Researcher: One residue stands out at this site: an aspartate in a target loop, met by a lysine of the starting binder. The target is a SnoaL-like domain-containing protein from Sphingomonadaceae, and the binder is a nanobody.
Target sequence: MKSLSEIVSSFMGTFNVGDYEAMLEFISDTAVYIDPNGIEHKGRAAVGEALAPGFAVSDSKSHYEVTATMIDEDQSMGLVTWTLLITAPDETQSSIDGLDILHVRDGKIILKDAFCKANEIAVRQVA
Starting binder, the first reference: QVQLVESGGGLVQAGGSLRLSCAASGRPISKYSVGWFRQAQGKEREFVATISGVGDSTYYTNSVKGRFTISRDDATNTVYLQMNSLKPEDTAIYYCAATNLFFAWLLISEGLYDYWGQGTQVTVSS

Structure prediction before any mutation:
């Protein structure tokens, strides 16, 4: 059985090698991905669709530089901080600092809760 | 620099359909992600749909999902928004926009789009 640390690091590694099918194998059937905009993508198919652009073969490149990993065995979760470098097809480079909170059950991701820094802070009214 | 021109807007009865076109010139549209945004009178501009320049993945705001379809035709350098089952609340000026970013979660934020068309009016009568 892979340790929680191994699951987290192997899952994050799929984004750098571009192995979409390996990424999907980490995703529980009932997983939820909450993207940096707070939009929920429920189920493996929806999660895969939402994450697919980062895995497509193209002139674009992306690379996650993991800057810290914290593991909480008791809560079965990992927190991974990263810098994402994006090289667009016109070779323009952009970077974004962010983190993922990953919850794991039975060796699979059940929640990927993503956050990133933005140039402007958005404030939303509570309904 | 890419230039974008929308067309295909007009007046339509509720339940009807329209197809909007976003014609690009200056650069191949295949180098960009293209999004549609809309602004109803007196409201902030809102995200409608996007197609990524990488892998052609699409994403839609919840209120149009299942009714609207975004597509890309690289041969004509054009992105389309097929709008079916139109409702009065779809009435707005529709803008297309382009960015060289490609992650789905970046593509719903209008502030990340660098190139904008001038808009086309869609009016859905009840």
């Amino acid at each position: 059985m892979k340790s929680l640390s191994e699951i987290v690091s192997s899952f994050m590694g799929t984004f750098n090698v571009g192995d979409y099918e390996a990424m999907l194998e980490f995703i529980s059937d009932t997983a939820v991905y909450i993207d940096p905009n707070g939009i929920e993508h429920k189920g493996r198919a929806a999660v895969g669709e939402a994450l697919a652009p980062g895995f497509a073969v193209s002139d674009s490149k992306s690379h996650y530089e993991v800057t810290a990993t914290m593991i909480d065995e008791d809560q079965s979760m990992g927190l991974v901080t990263w810098t994402l470098l994006i090289t667009a097809p016109d070779e323009t480079q952009s970077s974004i600092d962010g983190l993922d909170i990953l919850h794991v059950r039975d060796g699979k991701i059940i929640l990927k809760d993503a956050f990133c820094k933005a140039n402007e802070i958005a404030v939303r009214q509570v309904a | 620099q890419v230039q974008l021109v929308e067309s295909g807007g007009g007046l339509v009865q509720a339940g009807g359909s329209l197809r909007l076109s976003c014609a690009a010139s200056g650069r191949p549209i295949s180098k960009y992600s293209v999004g549609w945004f809309r602004q109803a009178q007196g409201k902030e501009r809102e995200f409608v749909a996007t197609i990524s320049g990488v892998g052609d993945s699409t994403y839609y705001t919840n209120s149009v999902k299942g009714r609207f379809t975004i597509s890309r035709d690289d041969a004509t350098n054009t992105v389309y928004l097929q709008m079916n089952s139109l409702k009065p609340e779809d009435t707005a000026i529709y803008y297309c926009a382009a960015t060289n970013l490609f992650f789905a979660w970046l593509l719903i934020s209008e502030g990340l789009y660098d190139y904008w068309g001038q808009g086309t009016q869609v009016t859905v009568s009840s």
Which residues make the interface, numbering sequentially along each chain?

Modeller: The aspartate is target Asp59, and binder Lys31 in CDR1 forms a salt bridge with it. From CDR2, Val54 rests on target Ala56 and Ser58, and Ser57 on Pro53. CDR3 does most of the work. Its Phe102 lies against target Pro53, Ser60 and Ile86, and Phe103 against Gly54, Ser62, Leu84 and Ile86. Trp105 touches Asp35, Pro36, Ile96 and Cys116, and its backbone hydrogen-bonds to Asn37. Asn100 meets Ala88, Leu106 meets Ile96, and Ile108 meets Asn37. These structures, and every change in binding discussed here, are a computational model's predictions, not observations.

Researcher: My supervisor wants this checked: is the p.Leu101Gly, p.Phe102Pro version, changed twice in CDR3, a better binder than the reference?

Modeller: No, it is predicted to be a poorer one, so the reference stays. Leu101 only grazes target Ser94, while Phe102 covers Pro53, Ser60 and Ile86. The variant's pose is too uncertain to read new contacts from. Losing the aromatic ring at 102 is a plausible cause, but the trial doesn't separate the two mutations.

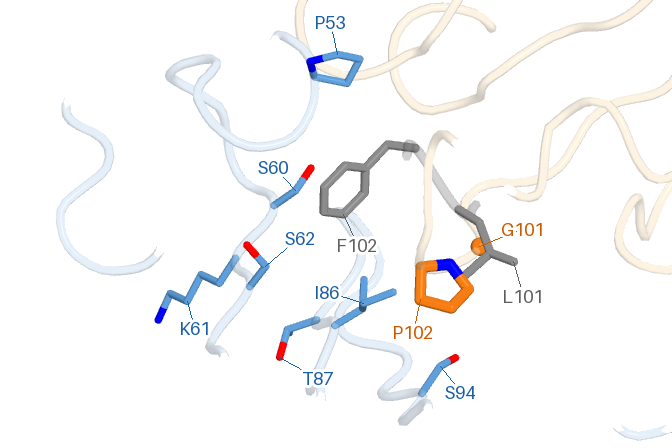
p.Phe102Pro and p.Leu101Gly laid onto the earlier design's pose, with the old side chains gray, the new ones orange, and target residues including Pro53, Ser60 and Ile86 blue. Throughout, dashed lines are the polar contacts of just the one model drawn; the description keeps to bonds found in a majority of the models.

Researcher: Following p.Asn100Ile and p.Phe103Trp, also in CDR3, how does the binder compare with the reference?

Modeller: It is predicted to bind far worse, and the reference stays. Asn100 sits on target Ala88, and Phe103 on Gly54, Ser62, Leu84 and Ile86. The model can't place the replacements reliably, so contacts don't explain the drop. Tryptophan may simply be too large for the space phenylalanine fills.

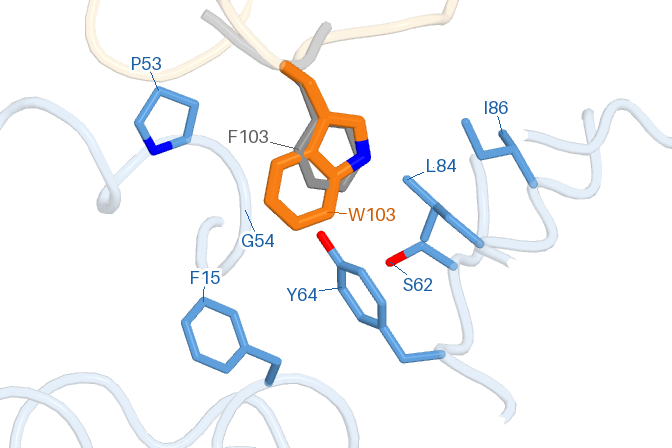
p.Phe103Trp, with target residues including Gly54, Ser62, Leu84 and Ile86.

Researcher: p.Asn100Asp with p.Phe102Gly: keep or toss, binding-wise?

Modeller: Toss; predicted binding worsens. Asp100 does gain hydrogen bonds to target Ser58, Ser60 and the backbone of Asp59, but it also brings a negative charge close to Asp59's own. Gly102 gives up the phenylalanine's packing on Pro53, Ser60 and Ile86, keeping only a backbone hydrogen bond to Gly54. Repulsion between like charges probably contributes, though the glycine may matter as much.

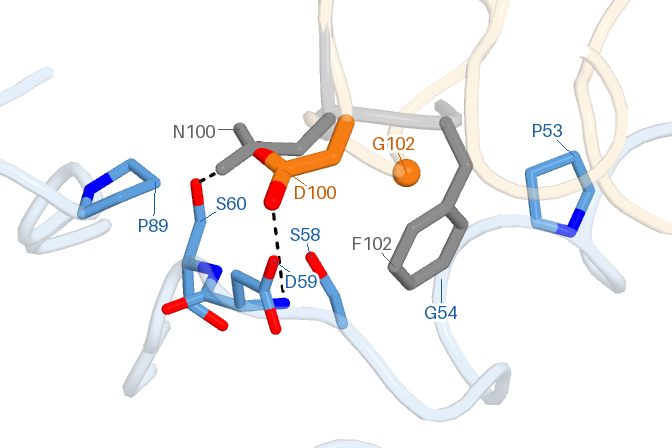
p.Asn100Asp and p.Phe102Gly, the old binder laid onto the new pose, with target residues including Gly54, Ser58, Asp59 and Ser60.

Researcher: Label the p.Gly55Ile, p.Leu106Trp variant, one mutation in CDR2 and one in CDR3, as gain, loss or neutral.

Modeller: Loss, and a large one by prediction. The reference's Gly55 just reaches target Ala56, and Leu106 packs against Ile96. No reliable pose emerges for the variant, so its contacts say nothing. Both side chains grow considerably, and crowding is a reasonable guess.

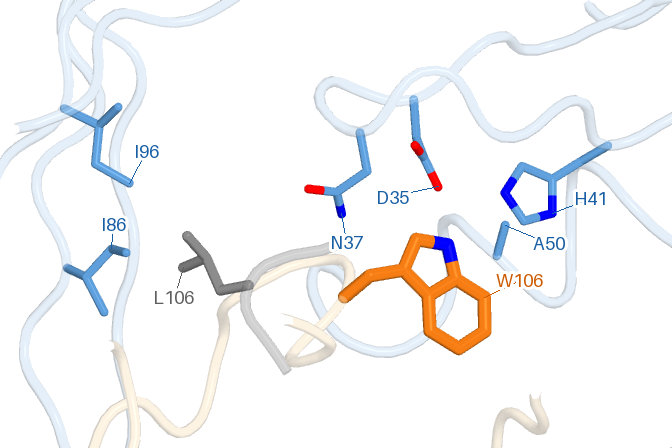
p.Leu106Trp laid onto the earlier design's pose, with target residues including Asn37, Ala50, Ile86 and Ile96.

Researcher: Is the p.Ala104Leu, p.Leu112Ile version, again in CDR3, a better binder than the reference?

Modeller: Yes, it is the better binder by prediction, and it becomes the reference. Ala104 only brushes target Ala50, whereas Leu104 packs against it properly. Residue 112 has no steady target contact before or after. The larger hydrophobic side chain at 104 likely helps, although p.Leu112Ile isn't tested alone.

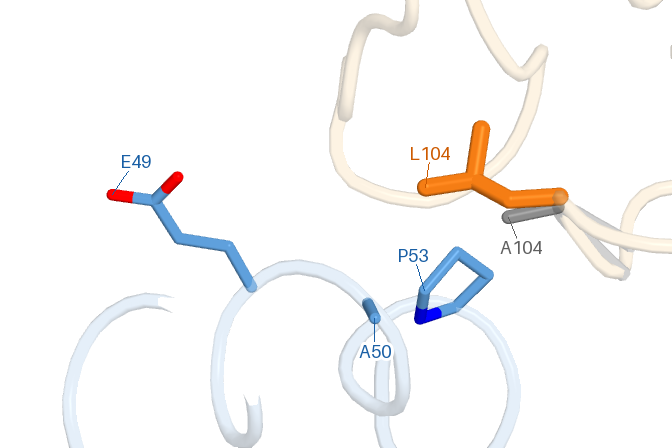
p.Ala104Leu, with target residues Glu49, Ala50 and Pro53.

Researcher: With p.Ser52Asn and p.Tyr59Ser, both in CDR2, how does binding compare?

Modeller: It is predicted to be far worse than the reference, which stays. Residue 52 packs on target Pro53 either way. Tyr59 packs on Ile39, and Ser59 touches nothing steadily. Ser57 also lets go of Pro53. Serine is too small and polar to replace the tyrosine's packing, but these losses look modest beside so large a drop.

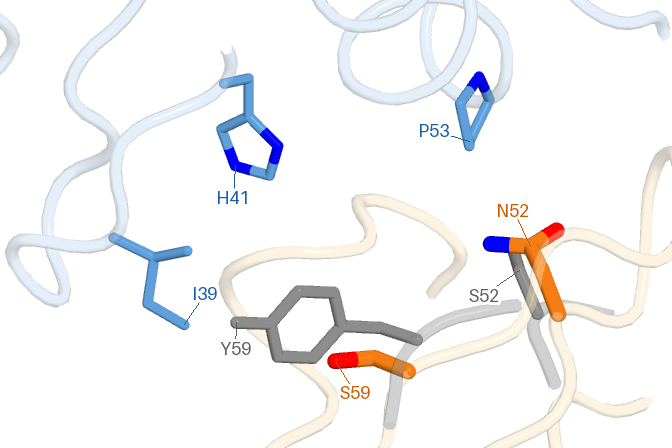
p.Ser52Asn and p.Tyr59Ser, with target residues Ile39, His41 and Pro53.

Researcher: p.Asn100Ala and p.Leu101Val in CDR3: keep or toss?

Modeller: Either; predicted binding is about the same, and the reference stays. Asn100 packs on target Ala88. Ala100 moves to Asp59 and Pro89, and its backbone hydrogen-bonds to Ser58 and Ser60. Leu101 packs on Ile86, which the shorter Val101 hardly reaches. Tyr59 gains a hydrogen bond to Asp35, while Ser57 loses Pro53. Gains and losses may cancel.

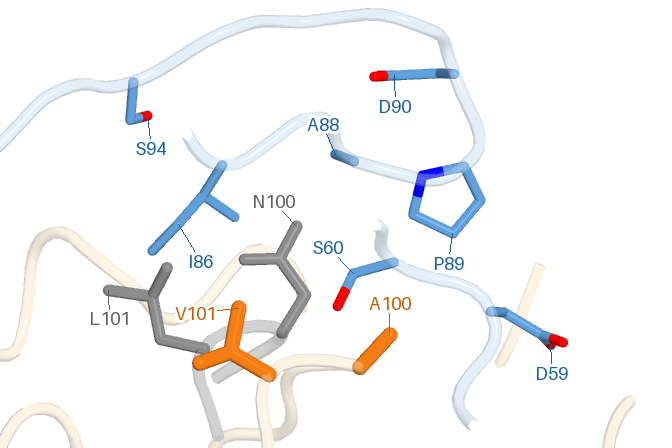
p.Asn100Ala and p.Leu101Val, with target residues including Asp59, Ser60, Ile86 and Pro89.

Researcher: Gain, loss or neutral for p.Ser52Asn with p.Phe103Ile?

Modeller: Loss, by prediction; the reference is unchanged. Asn52 keeps the contact with target Pro53. Phe103 packs on Gly54, Ser62, Leu84 and Ile86, but Ile103 makes only light contact with Gly54, Ser62, Tyr64 and Leu84. Elsewhere, Lys31 loses its salt bridge with Asp59. Losing that pairing of opposite charges may be part of the cost.

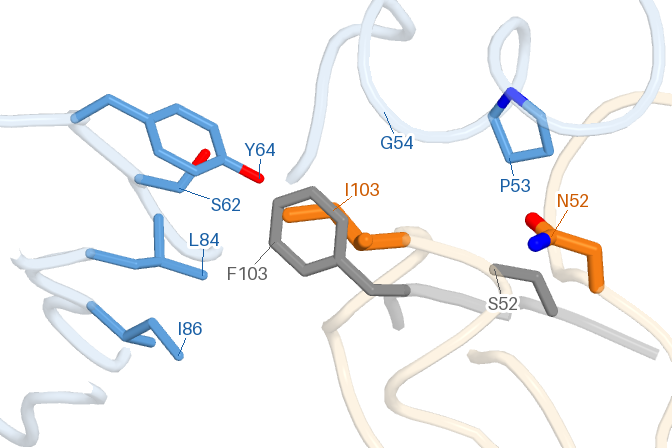
p.Phe103Ile and p.Ser52Asn, with target residues including Pro53, Gly54, Ser62 and Leu84.

Researcher: My supervisor also asks about p.Ser52Asn with p.Leu101Val. Is it better than the reference?

Modeller: No, a poorer binder is predicted, and the reference stays. Both mutated positions keep their partners, Pro53 for residue 52 and Ile86 for residue 101. The whole pose shifts, however: Phe102 trades target Ser60 for Ser58, and Val54 and Ser57 lose contacts. The contacts don't clearly explain the result.

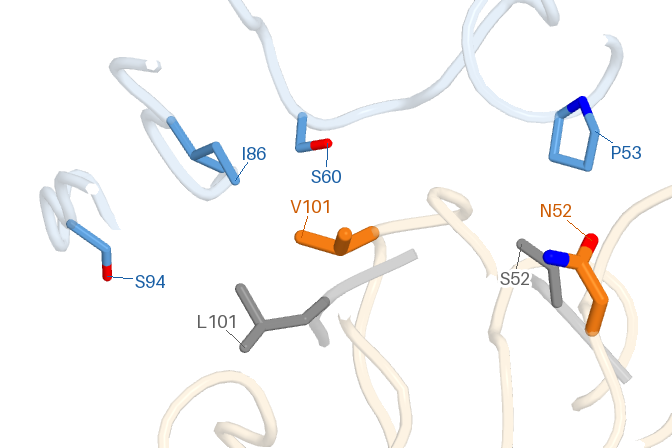
p.Leu101Val and p.Ser52Asn, with target residues Pro53, Ser60, Ile86 and Ser94.

Researcher: Following p.Leu101Val and p.Phe103Ile together, how does the binder compare?

Modeller: It is predicted to bind better, and it becomes the reference. Yet both side chains touch less: Val101 grazes target Ser60 and Ile86, and Ile103 grazes Gly54, Ser62 and Leu84. In exchange, Tyr59 hydrogen-bonds to Asp35, and Asn100 packs on Asp59 while its backbone hydrogen-bonds to Ser58. Those polar contacts may compensate, but the gain can't be assigned to either mutation.

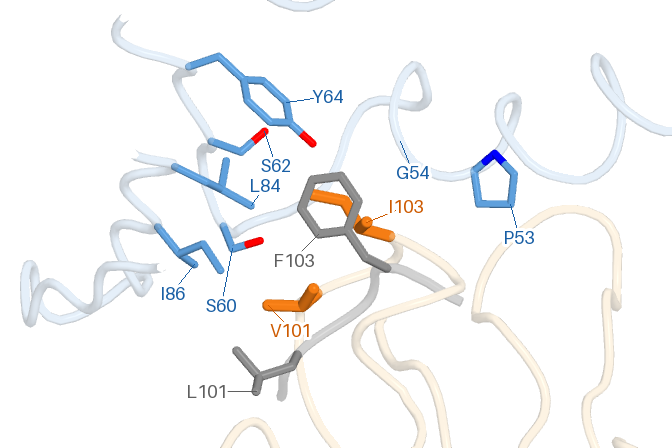
p.Phe103Ile and p.Leu101Val, with target residues including Gly54, Ser60, Ser62 and Ile86.

Researcher: p.Tyr59Phe in CDR2 plus p.Phe102Trp in CDR3: keep or toss?

Modeller: Toss; predicted binding falls far below the reference. Phe59 still packs on target Ile39 but loses the hydroxyl, and with it the hydrogen bond to Asp35. Trp102 touches Pro53, Ala56, Val57 and Ser58, more than Phe102 does with Pro53 and Ser58. The contact list therefore doesn't account for the size of the fall; tryptophan's extra bulk may strain the fit.

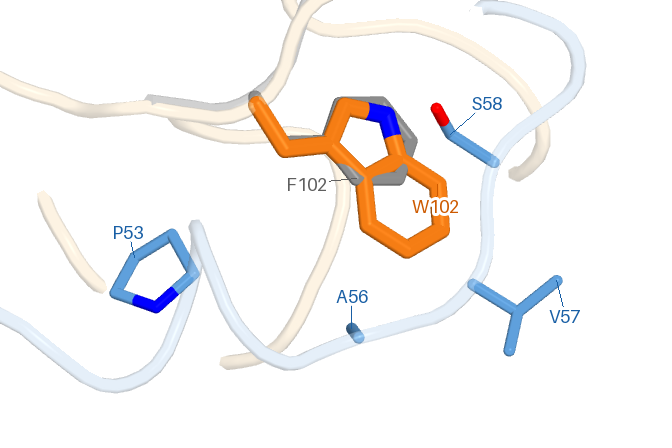
p.Phe102Trp, with target residues Pro53, Ala56, Val57 and Ser58.

Researcher: Label the triple variant p.Ser52Asn, p.Tyr59Ser, p.Asn100Ala.

Modeller: Gain, by prediction, and it becomes the reference. Asn52 packs on target Pro53, which Ser52 barely meets here. Ser59 gives up Ile39 and the hydrogen bond to Asp35. Ala100 keeps packing on Asp59 and Pro89, adds Ser60, and retains the hydrogen bonds to Ser58 and Ser60. Those bonds come from the backbone, which probably explains why trimming Asn100 costs little. No single mutation earns the credit.

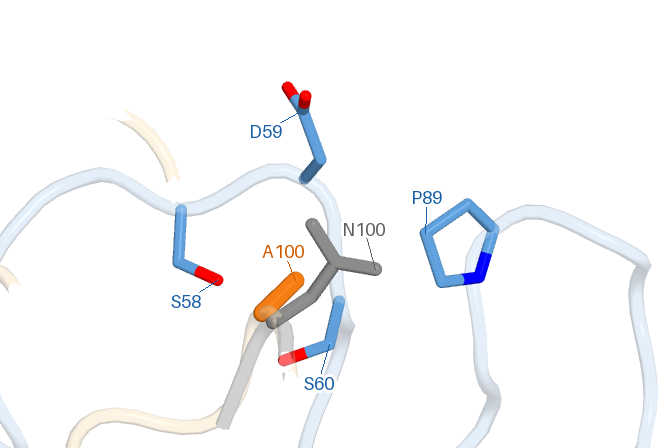
p.Asn100Ala, with target residues Ser58, Asp59, Ser60 and Pro89.

Researcher: Is the p.Phe102Gly, p.Ile108Thr version, both in CDR3, a better binder than this reference?

Modeller: No, it is predicted to be far poorer, and the reference stays. Phe102 packs on target Pro53, Ala56 and Ser58; Gly102 merely grazes Pro53 and Gly54. Thr108 exchanges packing on Asn37 for a hydrogen bond to it. The missing aromatic side chain is the likelier cause, though the mutations aren't separated.

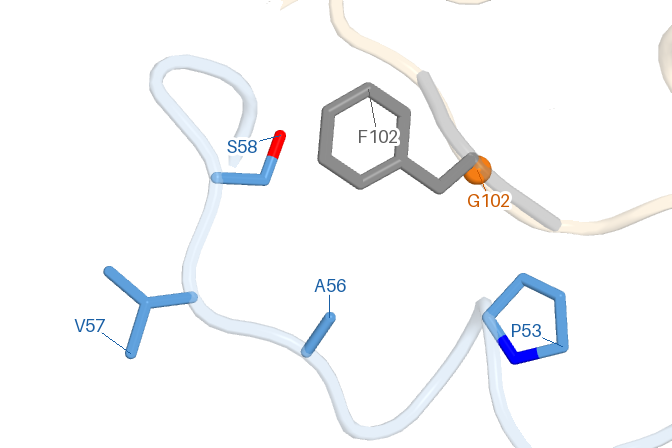
p.Phe102Gly, with target residues Pro53, Ala56, Val57 and Ser58.

Researcher: And following p.Phe102Gly with p.Ile103Phe?

Modeller: Binding is predicted to be far worse than the reference, which stays. Phe103 packs fully on target Gly54, Ser62, Tyr64 and Leu84, where Ile103 makes only light contact. Gly102 again leaves just a faint touch on Pro53, and Val54 loses Pro53 too. Extra packing at 103 apparently doesn't make up for an empty 102.

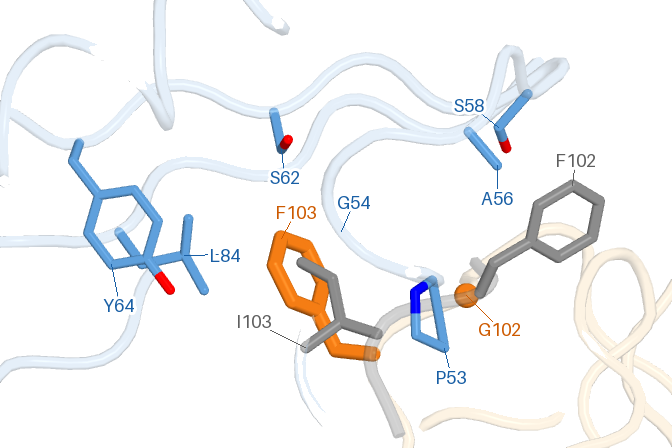
p.Ile103Phe and p.Phe102Gly, with target residues including Pro53, Gly54, Ala56 and Leu84.

Researcher: p.Val54Ile in CDR2 and p.Trp105Phe in CDR3: keep or toss?

Modeller: Toss; a large loss is predicted. Ile54 holds target Ala56 but drops Pro53. Phe105 keeps Asp35, Pro36, Cys116 and the backbone hydrogen bond to Asn37, but loses Trp82 and Leu84. Phenylalanine is aromatic but smaller, so it probably fills the site less well.

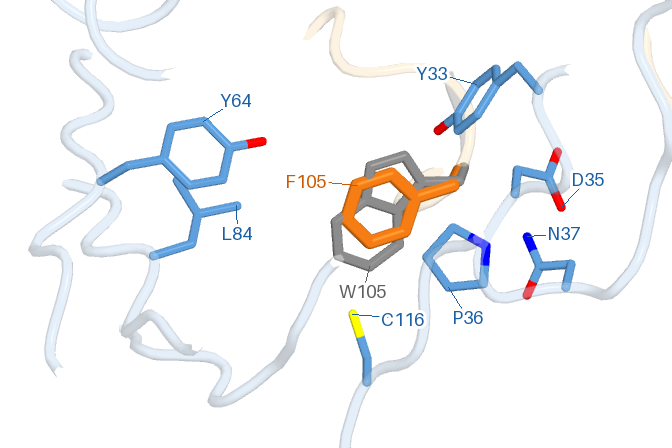
p.Trp105Phe, with target residues including Asp35, Pro36, Asn37 and Leu84.

Researcher: Gain, loss or neutral for p.Trp105Lys with p.Leu106Val?

Modeller: Loss, again large by prediction, so the reference stands. Trp105 packs on target Asp35, Pro36, Trp82, Leu84 and Cys116, and Leu106 on Ile96. The variant has no dependable pose, so new contacts can't be described. A charged, flexible lysine is probably a poor stand-in for a broad aromatic ring.

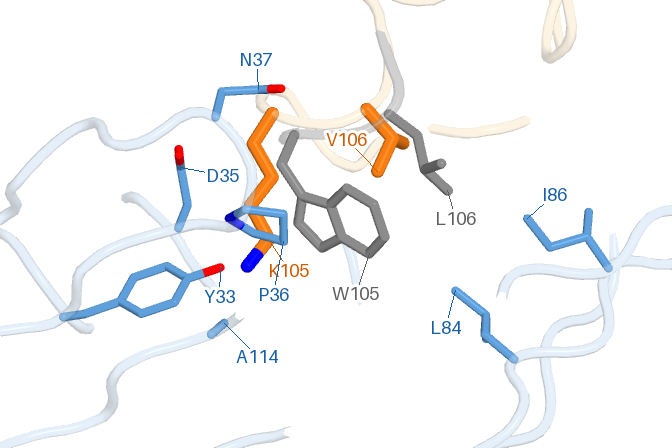
p.Trp105Lys and p.Leu106Val laid onto the earlier design's pose, with target residues including Asp35, Pro36, Asn37 and Leu84.

Researcher: Which design is the overall best, then?

Modeller: The triple variant's design, predicted to bind far better than the start. It carries p.Ser52Asn, p.Tyr59Ser, p.Asn100Ala, p.Leu101Val, p.Phe103Ile, p.Ala104Leu and p.Leu112Ile.
Final binder: QVQLVESGGGLVQAGGSLRLSCAASGRPISKYSVGWFRQAQGKEREFVATINGVGDSTSYTNSVKGRFTISRDDATNTVYLQMNSLKPEDTAIYYCAATAVFILWLLISEGIYDYWGQGTQVTVSS

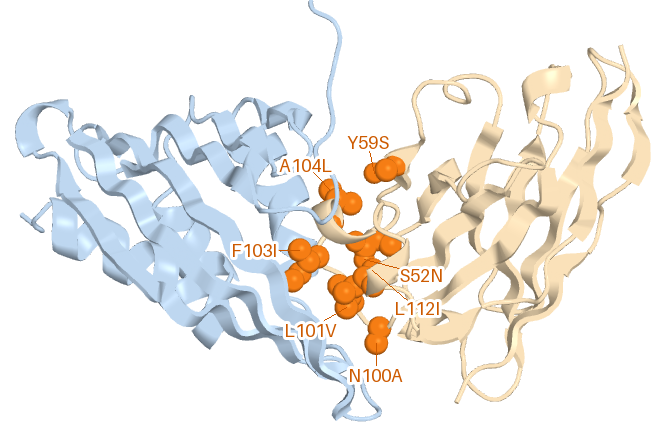
The whole final complex, target pale blue and binder pale orange, with the side chains that differ from the start as orange spheres.

Researcher: What does this target want from a binder?

Modeller: The predictions favor a large aromatic at 105, ideally tryptophan, against target Asp35, Pro36, Trp82, Leu84 and Cys116. They favor phenylalanine at 102, over Pro53, Ala56 and Ser58: proline, glycine and tryptophan there all coincide with losses, though always alongside another mutation. Leucine at 104 suits Ala50, and leucine at 106 suits Ile96.

Near Asp59, positive charge fits: in the final model both Arg27 and Lys31 form salt bridges with it. At 100, a small alanine is enough, since the backbone makes the hydrogen bonds; aspartate and isoleucine there accompany losses.

Some positions depend on context. Asn52 appears in both losing and winning combinations, as do Ser59 and Ile103, so none is a rule by itself. What the predictions advise against is emptying 102, shrinking or charging 105, adding negative charge beside Asp59, and, more tentatively, bulk at 55 or 106.